The target was a GCN5-related N-acetyltransferase from Sphingomonadales.

Target sequence: MPDTLTYPRTVTAGARTITLRLMERDDAPALVAFAEALPPHDLLFLLRDIRNPKVVAAWIEQVERGQIRSLVALEDGRIVGCTALARDELSWSPHVADIRMLISPAMRGTGFGRVLAQECVAMGMADGESKLTARLTPDQGAALKVFEDLGFLPEALLRNHVRDAQGELHDIAIMALDLERQGGMKALYGMG

Starting minibinder sequence: DDELERRLESYVRFLRMFARRSDNPEFREEIREAIEKAMSIPDREERIRMLRELLPIFMRRFRQ

Computed backbone of the complex, before any changes:
Amino acid sequence: MPDTLTYPRTVTAGARTITLRLMERDDAPALVAFAEALPPHDLLFLLRDIRNPKVVAAWIEQVERGQIRSLVALEDGRIVGCTALARDELSWSPHVADIRMLISPAMRGTGFGRVLAQECVAMGMADGESKLTARLTPDQGAALKVFEDLGFLPEALLRNHVRDAQGELHDIAIMALDLERQGGMKALYGMG
Amino acid sequence: DDELERRLESYVRFLRMFARRSDNPEFREEIREAIEKAMSIPDREERIRMLRELLPIFMRRFRQ
């Protein structure tokens, strides 16, 4: 299964044709612009604000060091989504990878969120990870459905963990998938 | 505001995910009853607060 994950490659989401490819250093300005165009609420589950060019530069450095594997999703040459699969080889949890995904509002309702989530799960399996996690704010019902369908379950609720631009506090739900016991084979074969 | 409604829906969904994964009919019924009781609370913010408090309880019991 990992041998089928070659990039660039074309996927479809409804009637749309999307190119998935590995993130490159030259993507930095487009990533900042993409993040600036998103509703700020959509950025809350990220550890750092990717609208800041310094944060994007640090992200790309982590990609170059192999700490993060990232895709960009392109429609007609424009970024419509991106991913990060992050782990820390120097931690006590090198067997755990964290999935981060952002999708343009224009792509909502097309099934693209599932396509990206399935891709992240496949990458985690190819990397030999034992467990995948994803962070959600509780008001992200569509994303929650996608992760539920892939076999993720809530594992923790971090109360009042992020503050939005209006000063309002939000919880973070940690969703998890155990690749070796609960969902590895099912996620792979059920990934459609 | 639609945000509070979306939060409420997500907390209910979290609880229901545990019910769907359990083979224990008593556990499933306890979740159903807890959701029903919380949803009867008139104040929406208190309703969400109750659901937030229920989630770690059922998470712990599910894993036992």

All structures and binding outcomes described here came from computational prediction, and none was measured.

Per the model, Arg7Glu + Phe62Leu probably lowered affinity sharply relative to the starting design, which served as the initial reference. Binder Arg7, on helix 1, had hydrogen-bonded to target His170, and binder Phe62, on helix 3, had rested against target Leu153. The variant could not be placed reliably on the target. A charge reversal near acidic residues and a smaller hydrophobic side chain were both plausible causes, and the pairing did not separate them.

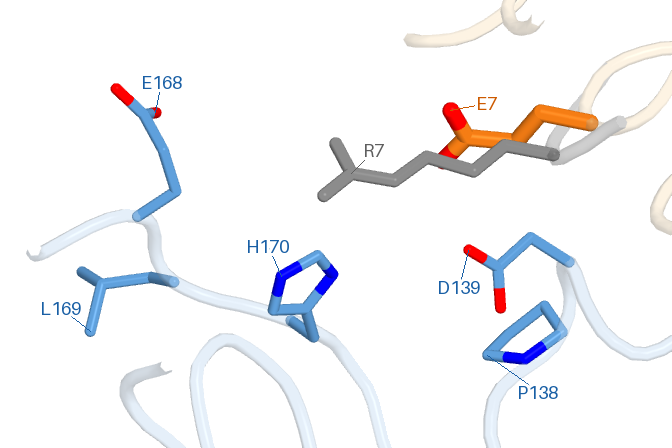
Arg7Glu near target Pro138, Asp139 and His170, with the old side chain in gray, the new one in orange and target residues in blue. Dashes in these pictures mark polar contacts in a single prediction; the text follows the consensus of the predictions, so the two can differ.

Phe14Met against the reference gave the variant a large advantage in predicted binding, and it became the new reference. On binder helix 1, Phe14 had lain against target Leu144, Pro154 and Ala173. Methionine kept Leu144 and Pro154 but gave up Ala173, so added contact did not explain the gain. A slender, flexible side chain may have settled into this nonpolar patch more easily than a rigid ring.

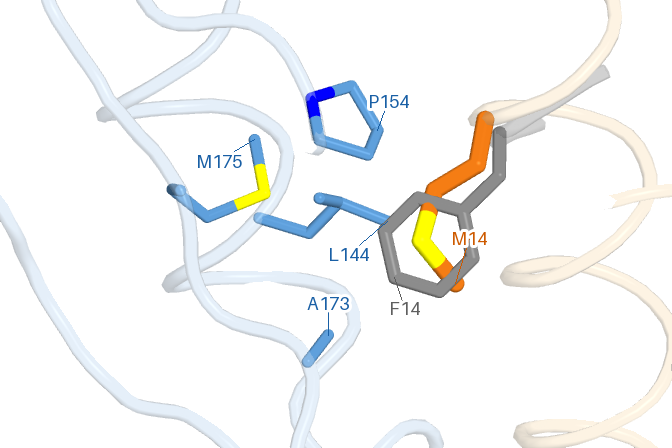
Phe14Met among target Leu144, Pro154, Ala173 and Met175.

Relative to the reference, Arg6His + Tyr11Phe seemed in the model to strongly disfavor complex formation. Binder Arg6 had hydrogen-bonded to the backbone of target Asp139, whereas histidine made no lasting contact. Binder Tyr11 had touched target Pro138 and Leu157 and hydrogen-bonded to Asp171. Phenylalanine, lacking the hydroxyl, lost that bond and lay against Pro138 and Asp139. A new salt bridge from binder Arg7 to target Asp139 evidently did not compensate, though neither swap could be blamed alone.

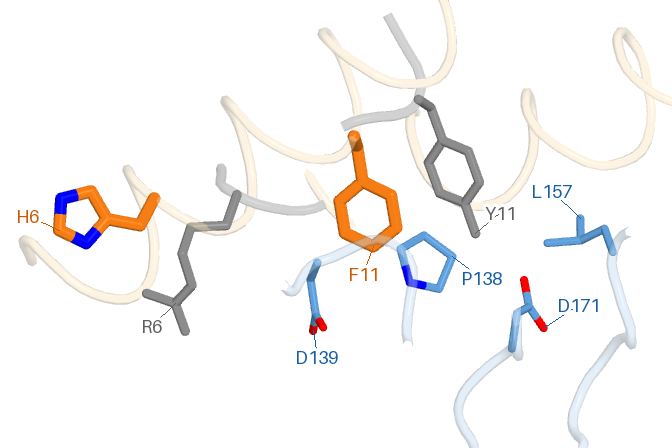
Arg6His + Tyr11Phe beside target Pro138, Asp139, Leu157 and Asp171.

Variant Met17Thr behaved in the prediction as a severely compromised binder. From helix 1, binder Met17 had stretched across target Leu144, Glu148, Pro154 and Met175. Threonine stayed against Glu148 and Pro154 and added a hydrogen bond to Glu148, but no longer reached Leu144 or Met175. This suggested that long hydrophobic reach was worth more here than a new polar bond.

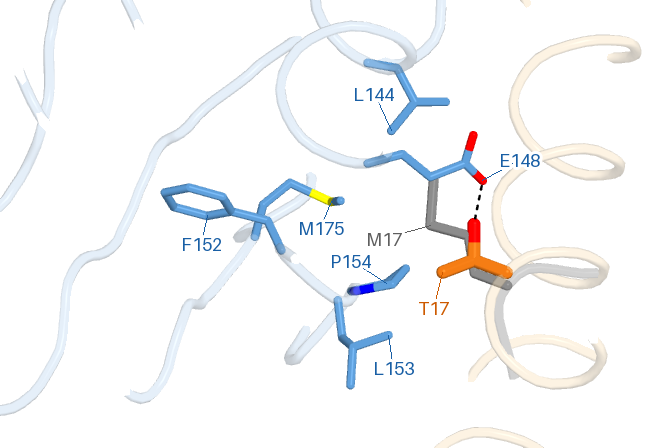
Met17Thr with target Leu144, Glu148, Pro154 and Met175.

When the binder took on Tyr11Gln + Glu53Gln, its predicted engagement with the target was badly impaired. No dependable bound arrangement emerged. Glutamine at binder position 11 removed the ring that had lain against target Pro138 and Leu157, while glutamine at position 53, on helix 3, removed the charge that had paired with target Arg159. Both could still form hydrogen bonds, but either loss might have been decisive.

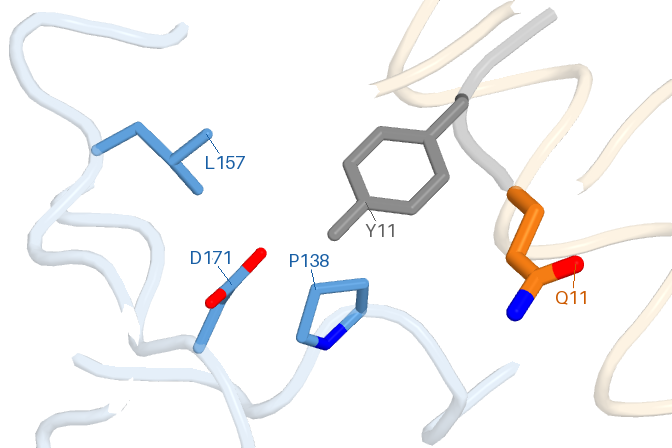
Tyr11Gln near target Pro138, Leu157 and Asp171.

Arg6Tyr + Arg63Glu left the design a far weaker binder in the model, with no trustworthy placement on the target. Binder Arg6 had bonded to the backbone of target Asp139. Binder Arg63, at the end of helix 3, had bonded to the backbone of target Pro154 and leaned on Glu155. The swaps withdrew positive charge from beside acidic target residues, and Glu63 may have added repulsion, but their separate effects remained unknown.

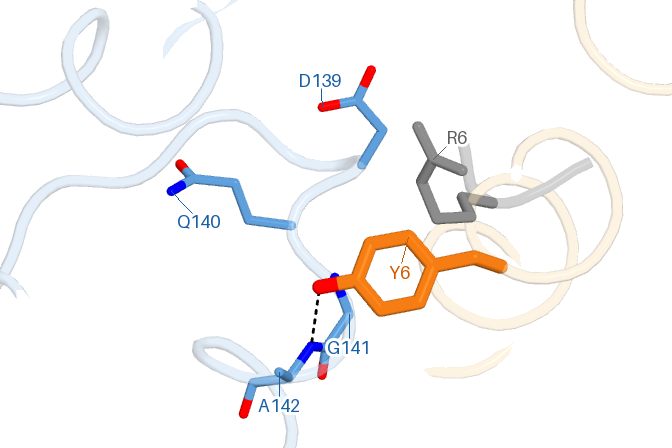
Arg6Tyr beside target Asp139, Gln140, Gly141 and Ala142.

According to the model, Met14Leu probably reduced affinity by a wide margin. Like methionine, the binder's leucine touched target Leu144 and Pro154, and it also reached Met175. Farther along the helix, however, binder Arg6 lost its hold on target Asp139. The branched side chain may have seated helix 1 differently, so hydrophobicity alone appeared insufficient at this position.

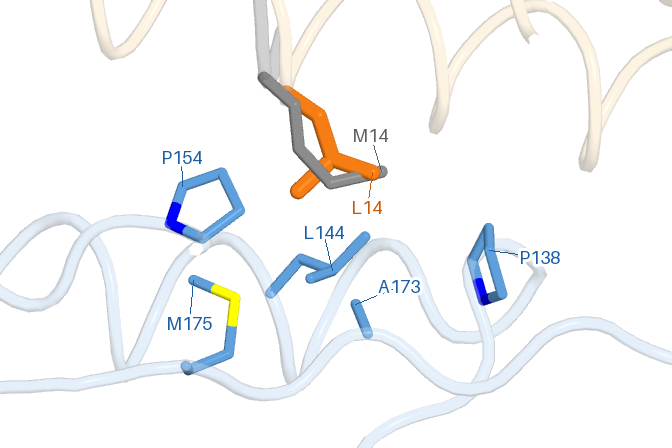
Met14Leu among target Pro138, Leu144, Pro154, Ala173 and Met175.

Comparing Met14Gln with the reference gave the reference a large advantage in computed binding. Glutamine, unbranched until its tip and similar to methionine in length, still touched target Leu144 and Pro154. Binder Arg6 lost its backbone hydrogen bond to target Asp139, and binder Arg7 slipped off the same residue. Placing a polar amide against a nonpolar patch was a likely cost, implying that length and flexibility were not enough either.

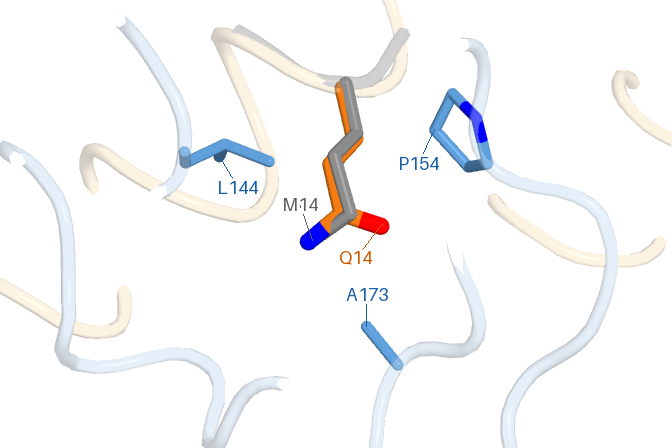
Met14Gln with target Leu144, Pro154 and Ala173.

Set against the reference, Glu3Tyr + Met59Ile seemed to favor complex formation in the prediction, and both swaps were carried forward. Near the start of helix 1, binder Glu3 had put a negative charge beside target Asp139. Tyrosine removed that pairing, spread over target His41, Asp139 and His170, and hydrogen-bonded to His170. On helix 3, binder Ile59 covered target Pro154, Glu155 and Ala156 as methionine had. The visible changes centered on Tyr3, but neither swap was tested alone.

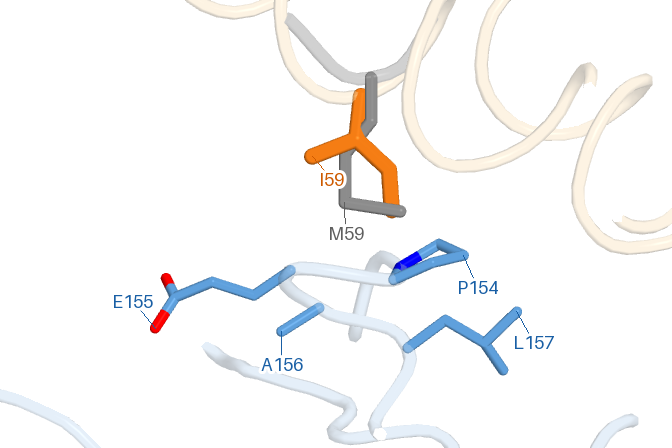
Met59Ile along target Pro154, Glu155, Ala156 and Leu157.

Variant Met14Ile was modelled as a much poorer binder than the updated reference. Isoleucine kept the contacts with target Leu144 and Pro154, but binder Tyr11 came away from target Leu157, and binder Arg21 no longer lay against target Gly151. As with leucine, the losses appeared elsewhere on helix 1, consistent with a branched side chain disturbing how the helix rested on the target.

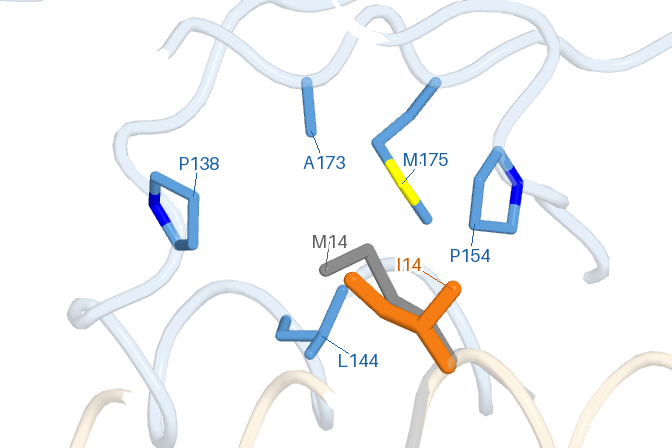
Met14Ile among target Pro138, Leu144, Pro154, Ala173 and Met175.

With Ser10Gly in the binder, engagement with the target was predicted to be enhanced, and this variant became the reference. Binder Ser10 had pressed on target Pro138 and hydrogen-bonded to its backbone, while glycine only grazed Pro138 and Leu144. One helical turn away, binder Met14 gained target Pro138 and Ala173, although binder Arg7 let go of target Asp139. Glycine usually costs helix stability, but removing the side chain may have let Met14 sit deeper.

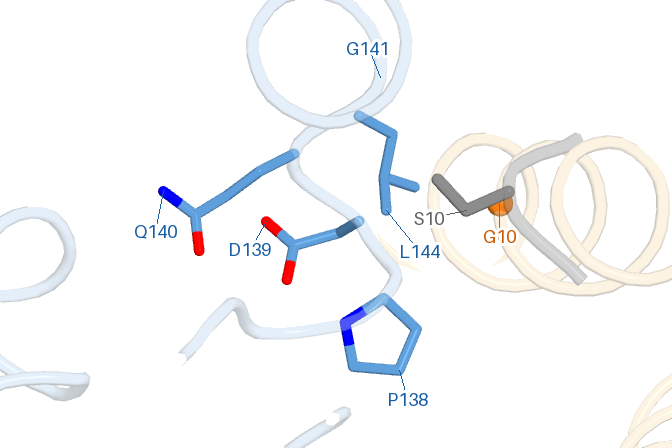
Ser10Gly near target Pro138, Asp139, Gly141 and Leu144.

Tyr11His + Leu55Lys made for a much weaker predicted binder, whose position on the target was uncertain. Binder Tyr11 and Leu55 had converged on target Leu157 from helices 1 and 3, with Tyr11 also touching Pro138 and bonding to Asp171. Histidine offered a shorter, more polar ring, and lysine brought charge to a hydrophobic contact. Either could have spoiled the packing around Leu157.

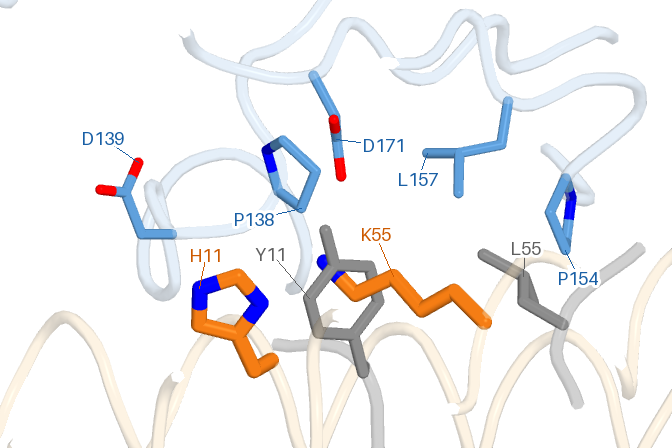
Tyr11His + Leu55Lys near target Pro138, Pro154, Leu157 and Asp171.

By the model's estimate, Arg52Met probably lowered affinity. On helix 3, binder Arg52 had formed a salt bridge with target Asp171 and a hydrogen bond with Asn160, despite lying beside the like-charged Arg159. Methionine lost those links, keeping contact with Arg159 and bonding to it through the backbone. Binder Phe18 gained target Leu153, and binder Arg63 paired with target Glu155. Even so, arginine's polar interactions seemed to outweigh these gains and any repulsion it caused.

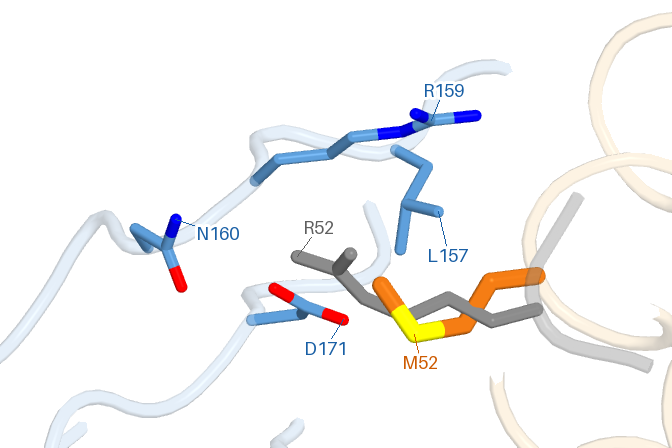
Arg52Met beside target Leu157, Arg159, Asn160 and Asp171.

Arg7Thr versus the reference was roughly a tie in predicted binding, and the swap was not kept. By this stage binder Arg7 only brushed target Pro138, Asp139 and Asp171, and threonine similarly skimmed Pro138 and Asp139. Binder Arg63 gained a salt bridge with target Glu155, while binder Arg13 lost touch with target Lys145. Position 7 appeared peripheral in this reference, with no need for a positive charge.

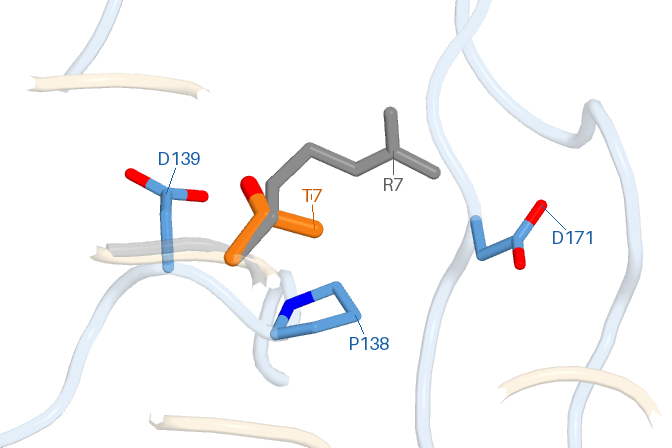
Arg7Thr near target Pro138, Asp139 and Asp171.

Compared with the reference, Gly10Ala + Met14Ile seemed to disfavor the modelled complex heavily. Binder Ala10 made firmer contact with target Pro138, but Ile14 held only Leu144 and Pro154, giving up the Pro138 and Ala173 that methionine had reached. Binder Tyr11 again left target Leu157, and binder Arg52 drew back from target Arg159. Since Met14Ile had already fared badly alone, it could have accounted for the drop, leaving alanine's effect unresolved.

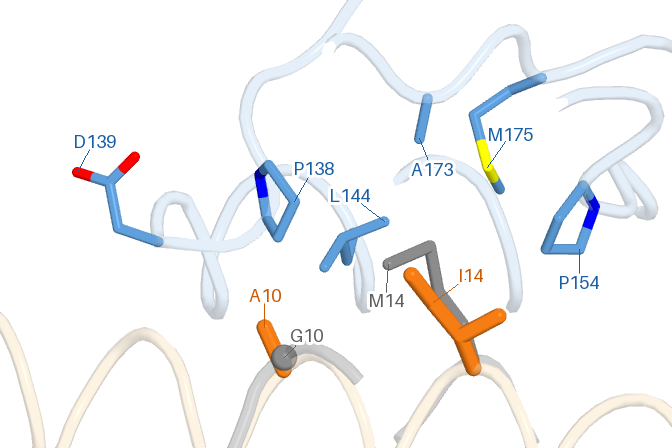
Gly10Ala + Met14Ile with target Pro138, Leu144, Pro154 and Ala173.

Variant Arg7Thr + Pro56Glu behaved in the model as about equivalent to the reference, which stayed in place. Binder Thr7 again made only glancing contact. On helix 3, binder Pro56 had hardly reached target Arg159, whereas glutamate formed a salt bridge with it and touched Leu157. Binder Arg52 also gained target Leu157 but lost its hydrogen bond to Asn160. That trade, or the water exposure of the new salt bridge, may have left no net benefit.

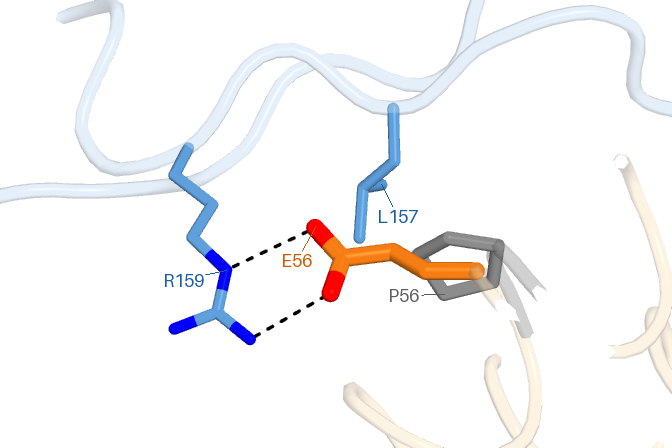
Pro56Glu beside target Leu157 and Arg159.

When the binder carried Arg49Glu, its expected engagement with the target was essentially preserved, and the swap was not adopted. Binder Arg49, on helix 3, had made no consistent contact, and glutamate came only to the fringe of target Arg159. The new charge was complementary, but it probably sat too far out to matter.

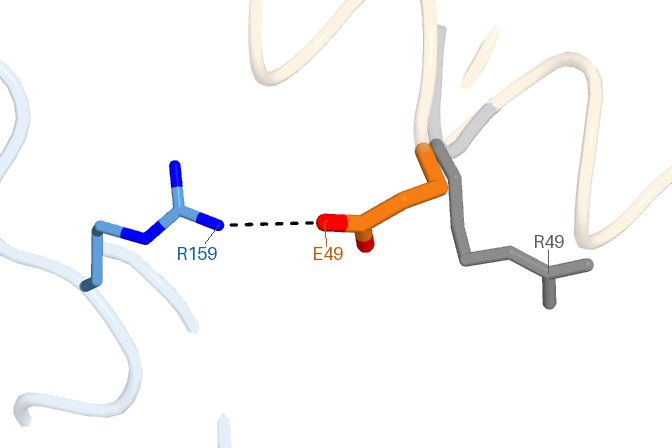
Arg49Glu near target Arg159.

Met14Phe left the design a far weaker binder by prediction. The restored ring touched everything methionine had, namely target Pro138, Leu144, Pro154 and Ala173, and added Met175. Binder Arg63 paired with target Glu155, but binder Met17 lost target Leu144. The ring may have crowded its neighbor despite the room made by Gly10, and its broader contact again failed to translate into better predicted binding.

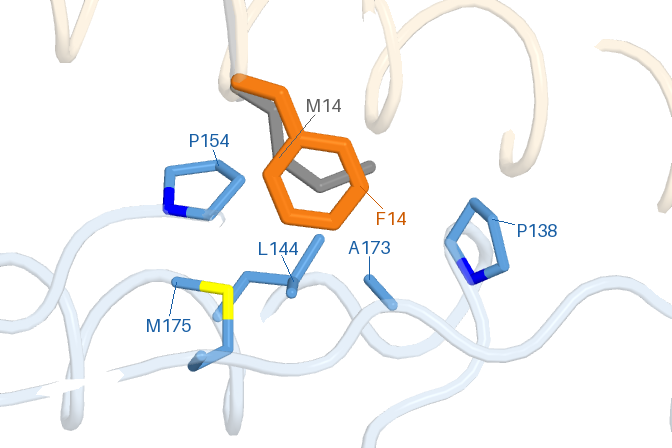
Met14Phe among target Pro138, Leu144, Pro154, Ala173 and Met175.

The best design overall was Glu3Tyr + Ser10Gly + Phe14Met + Met59Ile, which had a confidently modelled interface and was predicted to bind far better than the starting design.

Final sequence: DDYLERRLEGYVRMLRMFARRSDNPEFREEIREAIEKAMSIPDREERIRMLRELLPIFIRRFRQ

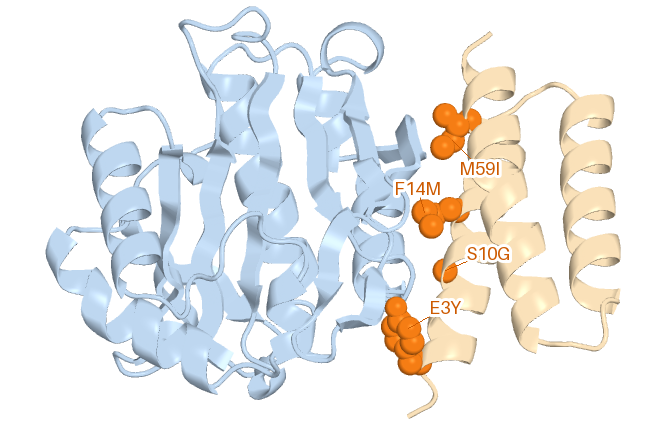
The whole final complex, with the target in pale blue, the binder in pale orange and the side chains that differ from the start as orange spheres.

The predictions favored a binder that laid long, flexible, nonpolar side chains on the target patch formed by Pro138, Leu144, Pro154, Ala173 and Met175. Methionine at binder position 14 far outperformed phenylalanine, leucine, isoleucine and glutamine, and methionine at 17 far outperformed threonine. Glycine was preferred to serine at 10, apparently making room for this packing. Binder Tyr11 and Leu55 covered target Leu157, with the tyrosine hydroxyl reaching Asp171. Every variant that replaced Tyr11 fared badly, though each carried another swap. Binder Phe18, Ile59 and Phe62 extended the cover along the target strand from Leu153 to Ala156.

Around this core, the predictions favored arginine at binder position 52, facing target Asp171 and Asn160. With support only from paired swaps, they also favored Tyr3 against target His41 and His170, Arg6 at Asp139, and Arg63 at Pro154 and Glu155. Binder Arg13 and Arg20 paired with target Glu148, and binder Arg21 bonded to the backbone of target Gly151, but these were never varied. Positions 7, 49 and 56 tolerated some swaps without gain. The predictions argued against branching, rings or polarity at 14, against a short polar residue at 17, and against judging a swap by the contacts it added without checking what its neighbors lost.